Designing a minibinder against the flagellar protein FlgN

The target is the flagellar protein FlgN from Anaerotignum sp. MB30-C6.

Target sequence: MAKEQKTSECIESFLNLLNNVESLHQCYQSEISRQDKLTQDYLHKLELGEVAPREKVKFTNALKRSRQDRRYYKDRLEEIQPLYEFWQNNRKVIGILQNTLGAVRKQEKYHECRVYKPRVLVQEN

Starting binder sequence: GISKRYRKVIRELIKEFKKMIKNLEKILKKAEKKKNAGILIKIIKELIKLLEELIEKLEDILDN

Computed backbone of the complex, before any changes:
């Protein structure tokens, strides 16, 4: 039926999921920053007259898309924010868990690598 | 055989994990009232599941 997961694997899954939350938060912030820079680039091109009359519709659509993308990522950032704050508020506990992972791994390796050495029965060949 | 110090750390982790589950359940309840929080809801539910599994495994360590 279901495979029994090692304690270390459960700890790793939990920590990996939390790292994904942090990575998502950073990714959303980076995309917002990128879209802000892109908007500035578009506005600068417009101010300098670097948009040909034949390209004004394409340019306007590109700017609209950038602003829509920015809104999407800002909404995603706001949605994940409570979980990011949860991560920040529990950093000490997460740190303790990360330190404990090493001890758990050592114990699991010891049990897996333990070689039976008979005291009474000797292997003969 | 587990040291007193190691057992104390495990007990503290279990206590803190139970607090974390309560906090996550509050966040989940708020998120479920919003229509466009599907990714957040999925992550929170997985976190709670993993914490519950961790508590069980750590309690097994304390019982041995």
């Amino acid at each position: 039926m279901a495979k029994e997961q090692k304690t270390s694997e459960c700890i790793e899954s939990f920590l990996n999921l939390l790292n994904n939350v942090e990575s998502l938060h950073q990714c959303y912030q980076s995309e917002i920053s990128r879209q802000d820079k892109l908007t500035q680039d578009y506005l600068h091109k417009l101010e300098l007259g670097e948009v040909a009359p034949r390209e004004k519709v394409k340019f306007t659509n590109a700017l609209k898309r950038s602003r829509q993308d920015r809104r999407y990522y800002k909404d995603r950032l706001e949605e994940i924010q409570p979980l990011y704050e949860f991560w920040q508020n529990n950093r000490k506990v997460i740190g303790i868990l990360q330190n404990t992972l090493g001890a758990v791994r050592k114990q699991e390796k010891y049990h897996e690598c333990r070689v039976y050495k008979p005291r009474v029965l000797v292997q003969e060949n | 055989g587990i040291s007193k110090r190691y057992r104390k750390v495990i007990r503290e982790l279990i206590k803190e994990f139970k607090k974390m589950i309560k906090n996550l359940e509050k966040i989940l309840k708020k998120a479920e009232k919003k229509k466009n929080a599907g990714i957040l809801i999925k992550i929170i539910k997985e976190l709670i599941k993993l914490l519950e599994e961790l508590i069980e495994k750590l309690e097994d360590i304390l019982d041995n």

All structures and outcomes here are predictions from a structural model, plausible but not verified by experiment.

We begin with Tyr6→Gln in the binder's first helix, where the tyrosine rests against the target's Ala103. The variant is predicted to perform on par with the starting binder, which remains the working design. Glutamine only grazes Ala103, so the aromatic contact seems to contribute little.

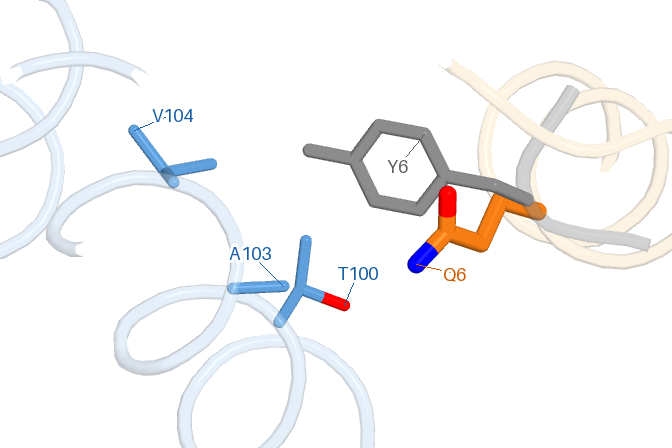
Tyr6→Gln near the target's Thr100, Ala103 and Val104, with the old side chain in gray, the new one in orange and target residues in blue. Only one of the repeated predictions is pictured each time, with dashes for its possible hydrogen bonds; only those that persist from model to model count as bonds in the text.

Leu54→Glu changes a residue in the second helix that packs against the target's Cys10, Ile11 and Phe14. Predicted affinity turns out far lower, and the model cannot place the binder with confidence. These neighbors are nonpolar, so a carboxylate among them would probably give up its water without gaining a compensating partner.

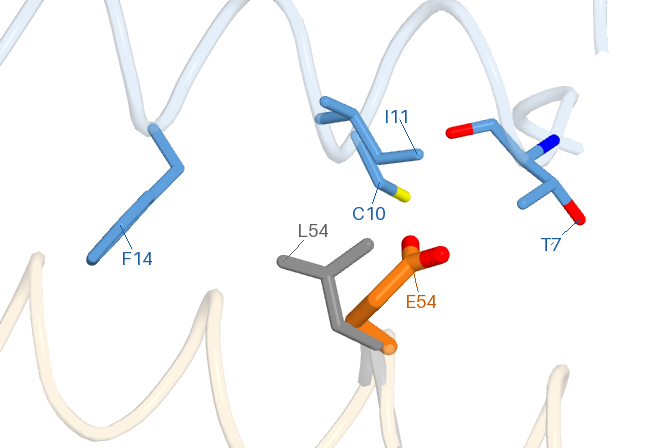
Leu54→Glu with the target's Thr7, Cys10, Ile11 and Phe14.

One turn back along that helix, Leu50→Asp replaces a leucine lying against the target's Ser13 and Phe14. The computed effect on binding is unfavorable. Aspartate hydrogen-bonds to Ser13 and still meets Phe14, while the binder's Glu46 loses the target's Leu17. The new hydrogen bond apparently does not repay the loss of leucine's hydrophobic surface.

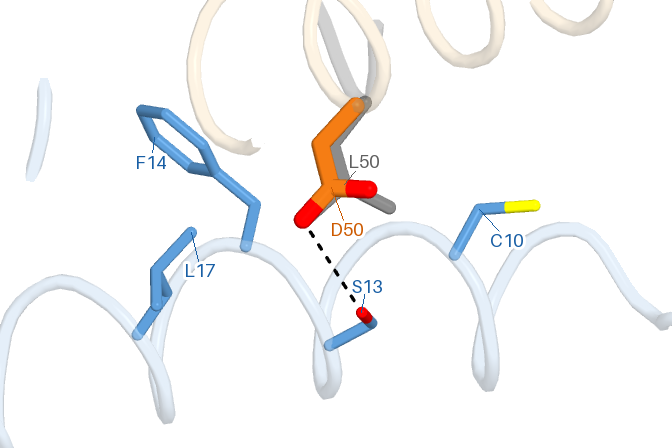
Leu50→Asp with the target's Cys10, Ser13, Phe14 and Leu17.

Leu58→Ile falls late in the second helix, where the leucine just brushes the target's Thr7. The variant is predicted to perform far worse than the working design. Isoleucine makes no lasting target contact, and packing shifts elsewhere: the binder's Leu54 loses Phe14, Lys57 loses Cys10 and Tyr6 loses Ala103, although Met20 and Leu50 gain contacts. Branching close to the backbone may disturb how the helix sits.

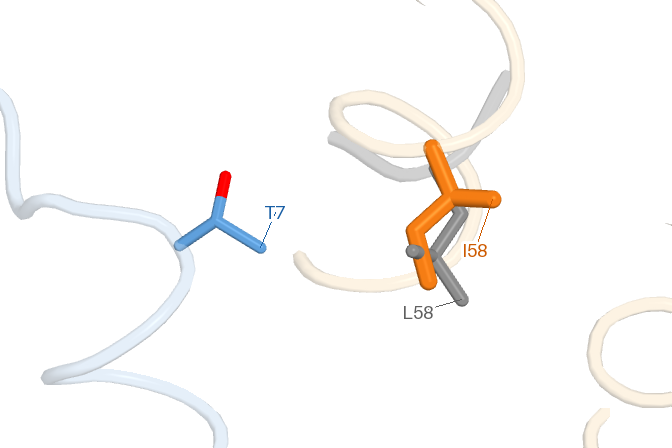
Leu58→Ile beside the target's Thr7.

In the first helix, Leu13→Lys alters a residue nestled against the target's Ile96, Leu97 and Thr100. Modelled affinity falls sharply, and no reliable bound arrangement emerges. As at binder position 54, the likely trouble is a charge placed on a largely hydrophobic patch.

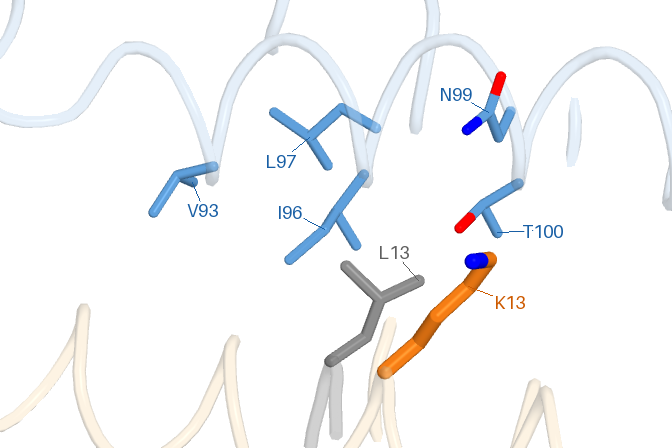
Leu13→Lys with the target's Val93, Ile96, Leu97 and Thr100.

Glu46→Ile concerns a second-helix glutamate that leans on the target's Leu17. The predicted effect on binding is favorable, and this becomes the working design. Isoleucine contacts the same Leu17, so the gain probably comes from better matched chemistry: a leucine offers hydrocarbon surface to pack against, but nothing to satisfy a carboxylate.

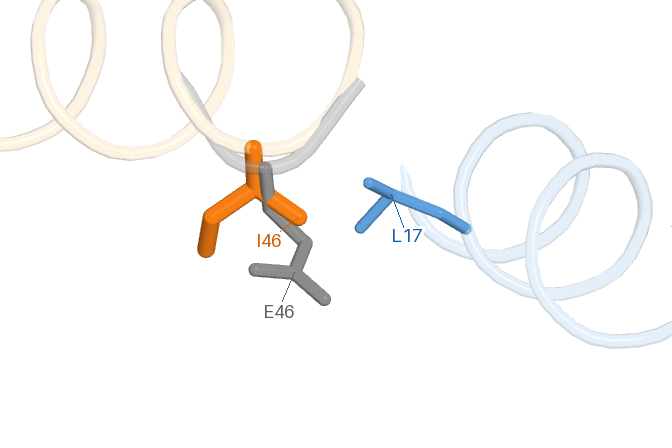
Glu46→Ile beside the target's Leu17.

Glu16→Asp shortens a first-helix side chain that touches the target's Val93. This variant is expected to perform worse than the working design. Aspartate still reaches Val93 and the binder's Ile27 picks up Pro82, but the binder's Leu13 loses Thr100. Aspartate keeps the charge while offering less hydrocarbon and supporting a helix less well, either of which could explain the decline.

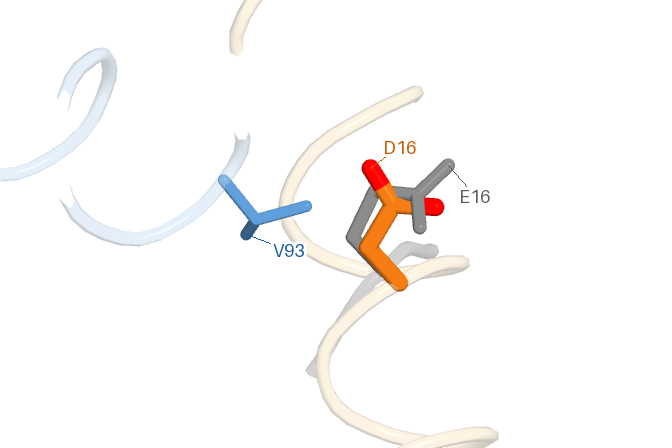
Glu16→Asp beside the target's Val93.

Ala37→Asp lies in the loop between the binder's helices, where alanine makes only glancing contact with the target's Glu79. Predicted affinity is essentially unchanged, and the mutation is not kept. Aspartate also stays at the fringe of Glu79, which may be why the like charges are tolerated. Nearby, the binder's Asn36 and Leu40 gain Glu79 and Ile27 gains Pro82, while Ile43 loses Leu83.

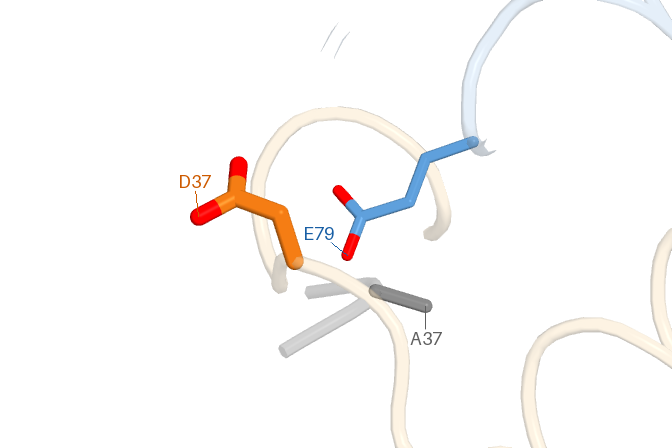
Ala37→Asp near the target's Glu79, with the old binder laid onto the new pose.

Val9→Ala trims a first-helix residue that lightly touches the target's Ile96 and Thr100. The computed effect on binding is strongly unfavorable. Alanine has no persistent contact with the target, but so small a loss hardly explains the result. Valine may help shield the neighboring Leu13 or support the binder's own fold.

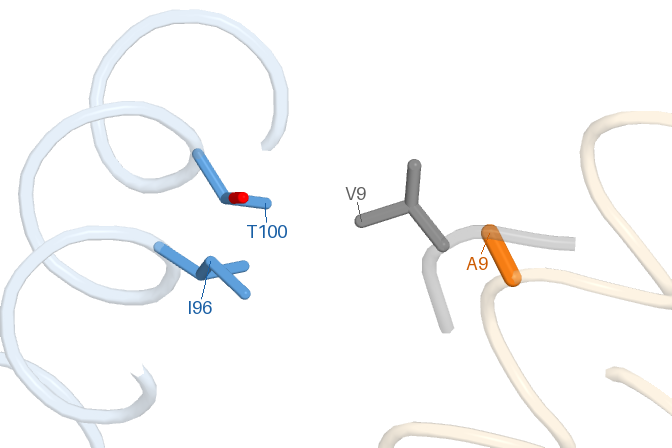
Val9→Ala with the target's Ile96 and Thr100.

Leu40→Val sits early in the second helix, where leucine in the working design contacts the target's Leu83. The variant is predicted to perform better, and it becomes the working design, carrying Ile46 along. Valine packs against Glu79 and Ile80 instead, and the binder's Ile27 gains Pro82, though Leu13 loses Thr100. A shorter hydrophobic side chain may let this end of the binder settle more comfortably.

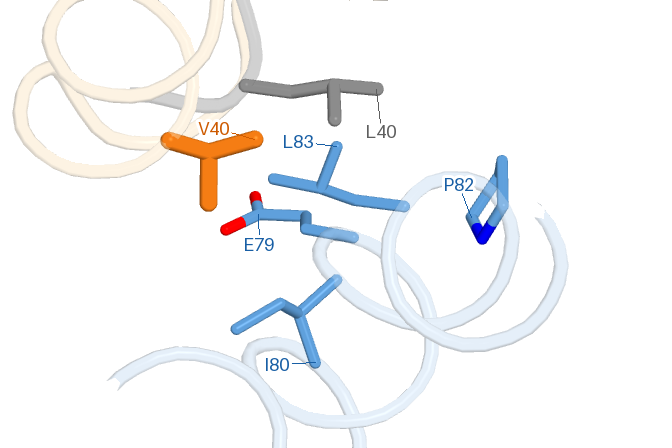
Leu40→Val with the target's Glu79, Ile80, Pro82 and Leu83.

Met20→Lys + Glu53→Tyr changes both helices. The methionine packs against the target's Phe14, Phe86 and Asn90, while the glutamate skims Gln5 and Cys10. Predicted affinity turns out far lower, and the binder's placement becomes uncertain. A lysine charge between aromatic rings is a plausible cause, but neither mutation is tested alone, so we cannot assign the loss.

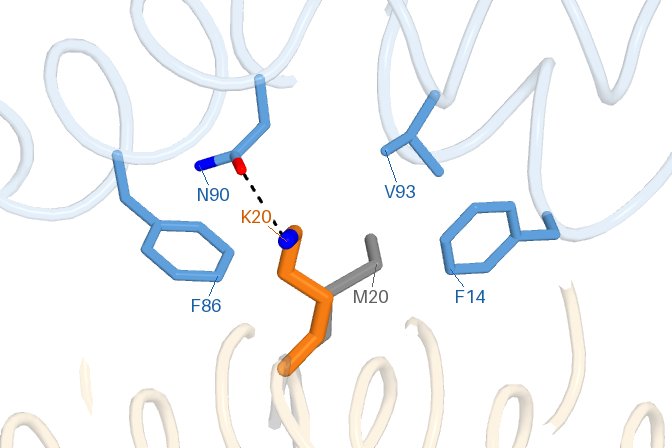
Met20→Lys with the target's Phe14, Phe86, Asn90 and Val93.

In Asn23→Phe + Leu50→Phe, the first-helix asparagine touches the target's Phe86, and the leucine touches Cys10, Ser13 and Phe14. The modelled effect on binding is strongly unfavorable. The binder's Phe23 still meets Phe86, and its Phe50 keeps Ser13 and Phe14 while trading Cys10 for Leu17. The rings may be too bulky, though this design alone cannot separate their effects.

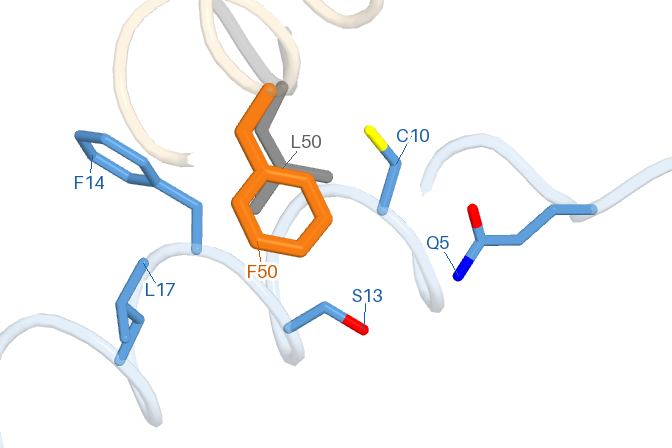
Leu50→Phe in the double mutant, with the target's Cys10, Ser13, Phe14 and Leu17.

Ala37→Leu returns to the binder's loop, where alanine now rests on the target's Arg76 and forms a backbone hydrogen bond with Glu79. The variant is predicted to perform worse than the working design. Leucine packs against Glu79, but both the Arg76 contact and the hydrogen bond disappear. Since aspartate was tolerated in an earlier background, leucine's greater bulk may be what displaces the loop.

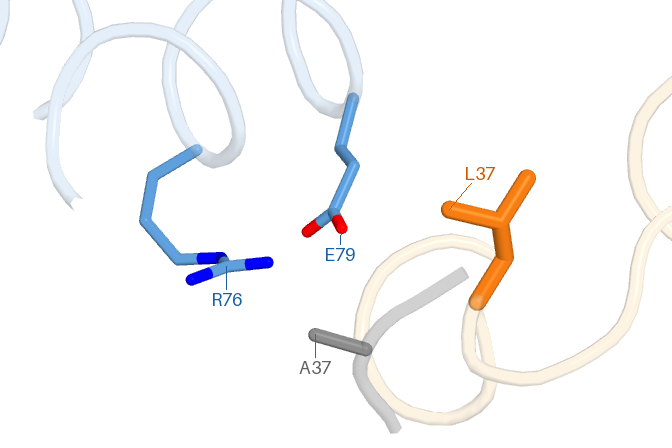
Ala37→Leu with the target's Arg76 and Glu79.

Now Leu50→Phe is made alone, again replacing the leucine against the target's Cys10, Ser13 and Phe14. Computed affinity turns out lower. The ring retains those neighbors and adds Leu17, and the binder's Ile27 gains Phe86, so more contact need not mean a better fit. The ring probably suits this space less well than leucine. The decline is milder than in the double mutant, suggesting that Asn23→Phe adds a cost there.

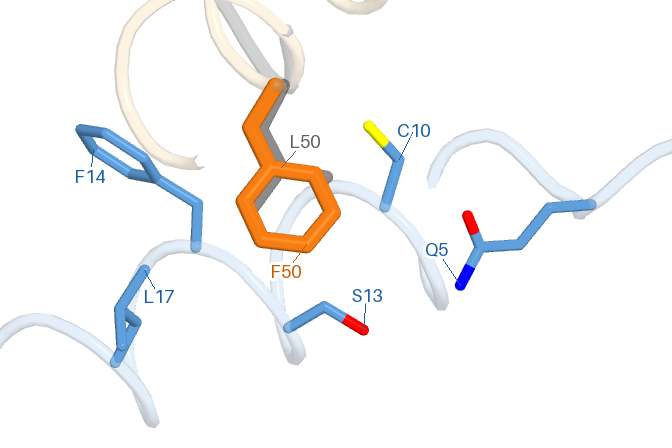
Leu50→Phe alone, with the target's Cys10, Ser13, Phe14 and Leu17.

Glu12→Gln + Glu59→Gln neutralizes a glutamate in each helix, neither in regular contact with the target. The predicted effect on binding is favorable, and both mutations join Ile46 and Val40 in the working design. The binder's Gln12 brushes Ile96, Gln59 stays clear of the target, and Leu13 regains Thr100. These small shifts explain little. Removing negative charge may help, but we cannot credit either mutation separately.

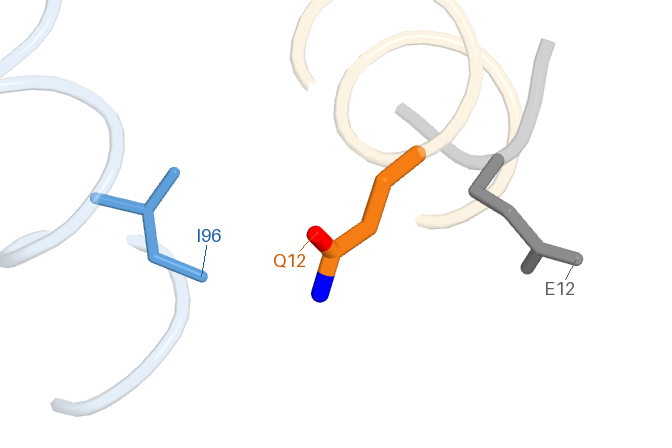
Glu12→Gln beside the target's Ile96.

Asn23→Gln lengthens the binder's amide side chain lying against the target's Phe86. The variant is expected to perform about as well as the working design and is not adopted. Glutamine keeps Phe86 and hydrogen-bonds to Asn90, while the binder's Met20 gains Val93. A hydrogen bond accessible to solvent often yields little, because it merely replaces bonds to water.

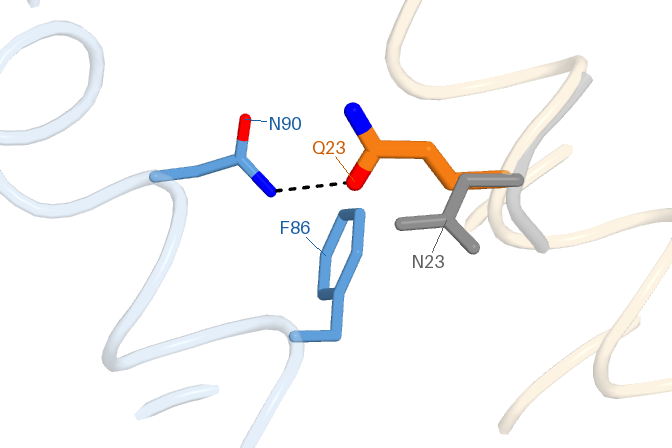
Asn23→Gln with the target's Phe86 and Asn90.

Leu50→Ala removes most of the side chain that now lies against the target's Ser13 and Phe14. Predicted affinity turns out far lower. Alanine only skims Phe14 and Leu17. The binder's Ile43 loses Leu17 and its loop loses Glu79, although Phe17 and Ile27 gain contacts. Taken with aspartate and phenylalanine, this suggests that position 50 needs both leucine's hydrophobicity and roughly its size and shape.

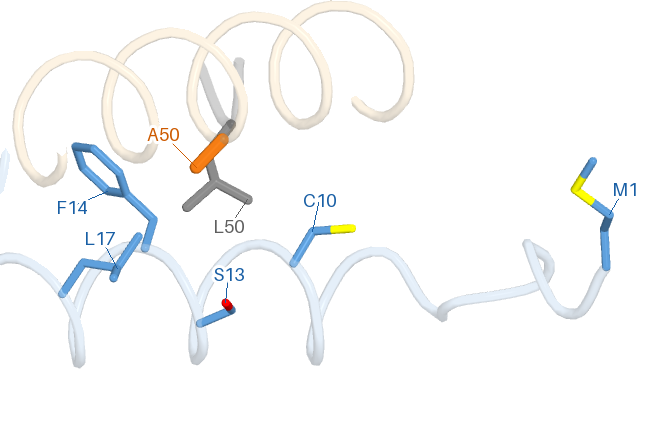
Leu50→Ala with the target's Cys10, Ser13, Phe14 and Leu17.

The best design overall carries Glu12→Gln + Leu40→Val + Glu46→Ile + Glu59→Gln. It is predicted to bind far better than the starting binder, and its interface is modelled with confidence.

Final binder sequence: GISKRYRKVIRQLIKEFKKMIKNLEKILKKAEKKKNAGIVIKIIKILIKLLEELIEKLQDILDN

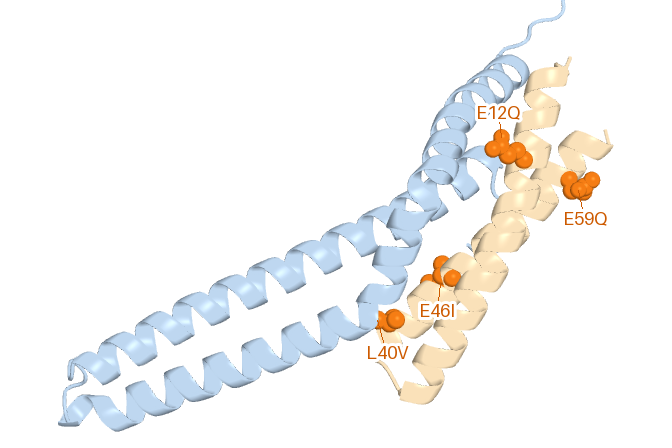
The final complex, with the target in pale blue, the binder in pale orange and side chains that differ from the start as orange spheres.

What does FlgN want from a binder? The predictions favor a largely hydrophobic face spread over both helices. On the second helix, leucines at 50 and 54 cover the target's Phe14 and its neighbors, and isoleucine at 46 suits the target's Leu17. On the first, Leu13 meets the target's Ile96, Leu97 and Thr100, while Met20 bridges its Phe14 and Phe86. The binder's Phe17, Leu24, Ile27, Ile43, Ile44, Leu47 and Leu51 extend this face, and its Lys57 forms a salt bridge with the target's Glu4, though none of these is varied.

Around the edges, the predictions favor a compact valine at binder position 40, alanine over leucine at 37, glutamate over aspartate at 16, and glutamines at 12 and 59 taken together. Val9 and Leu58 are worth keeping despite their slight contact, whereas positions 6 and 23 accept glutamine. They argue against putting charge at 13, 50 or 54, shrinking or enlarging Leu50, and assuming that an added contact or hydrogen bond will strengthen binding.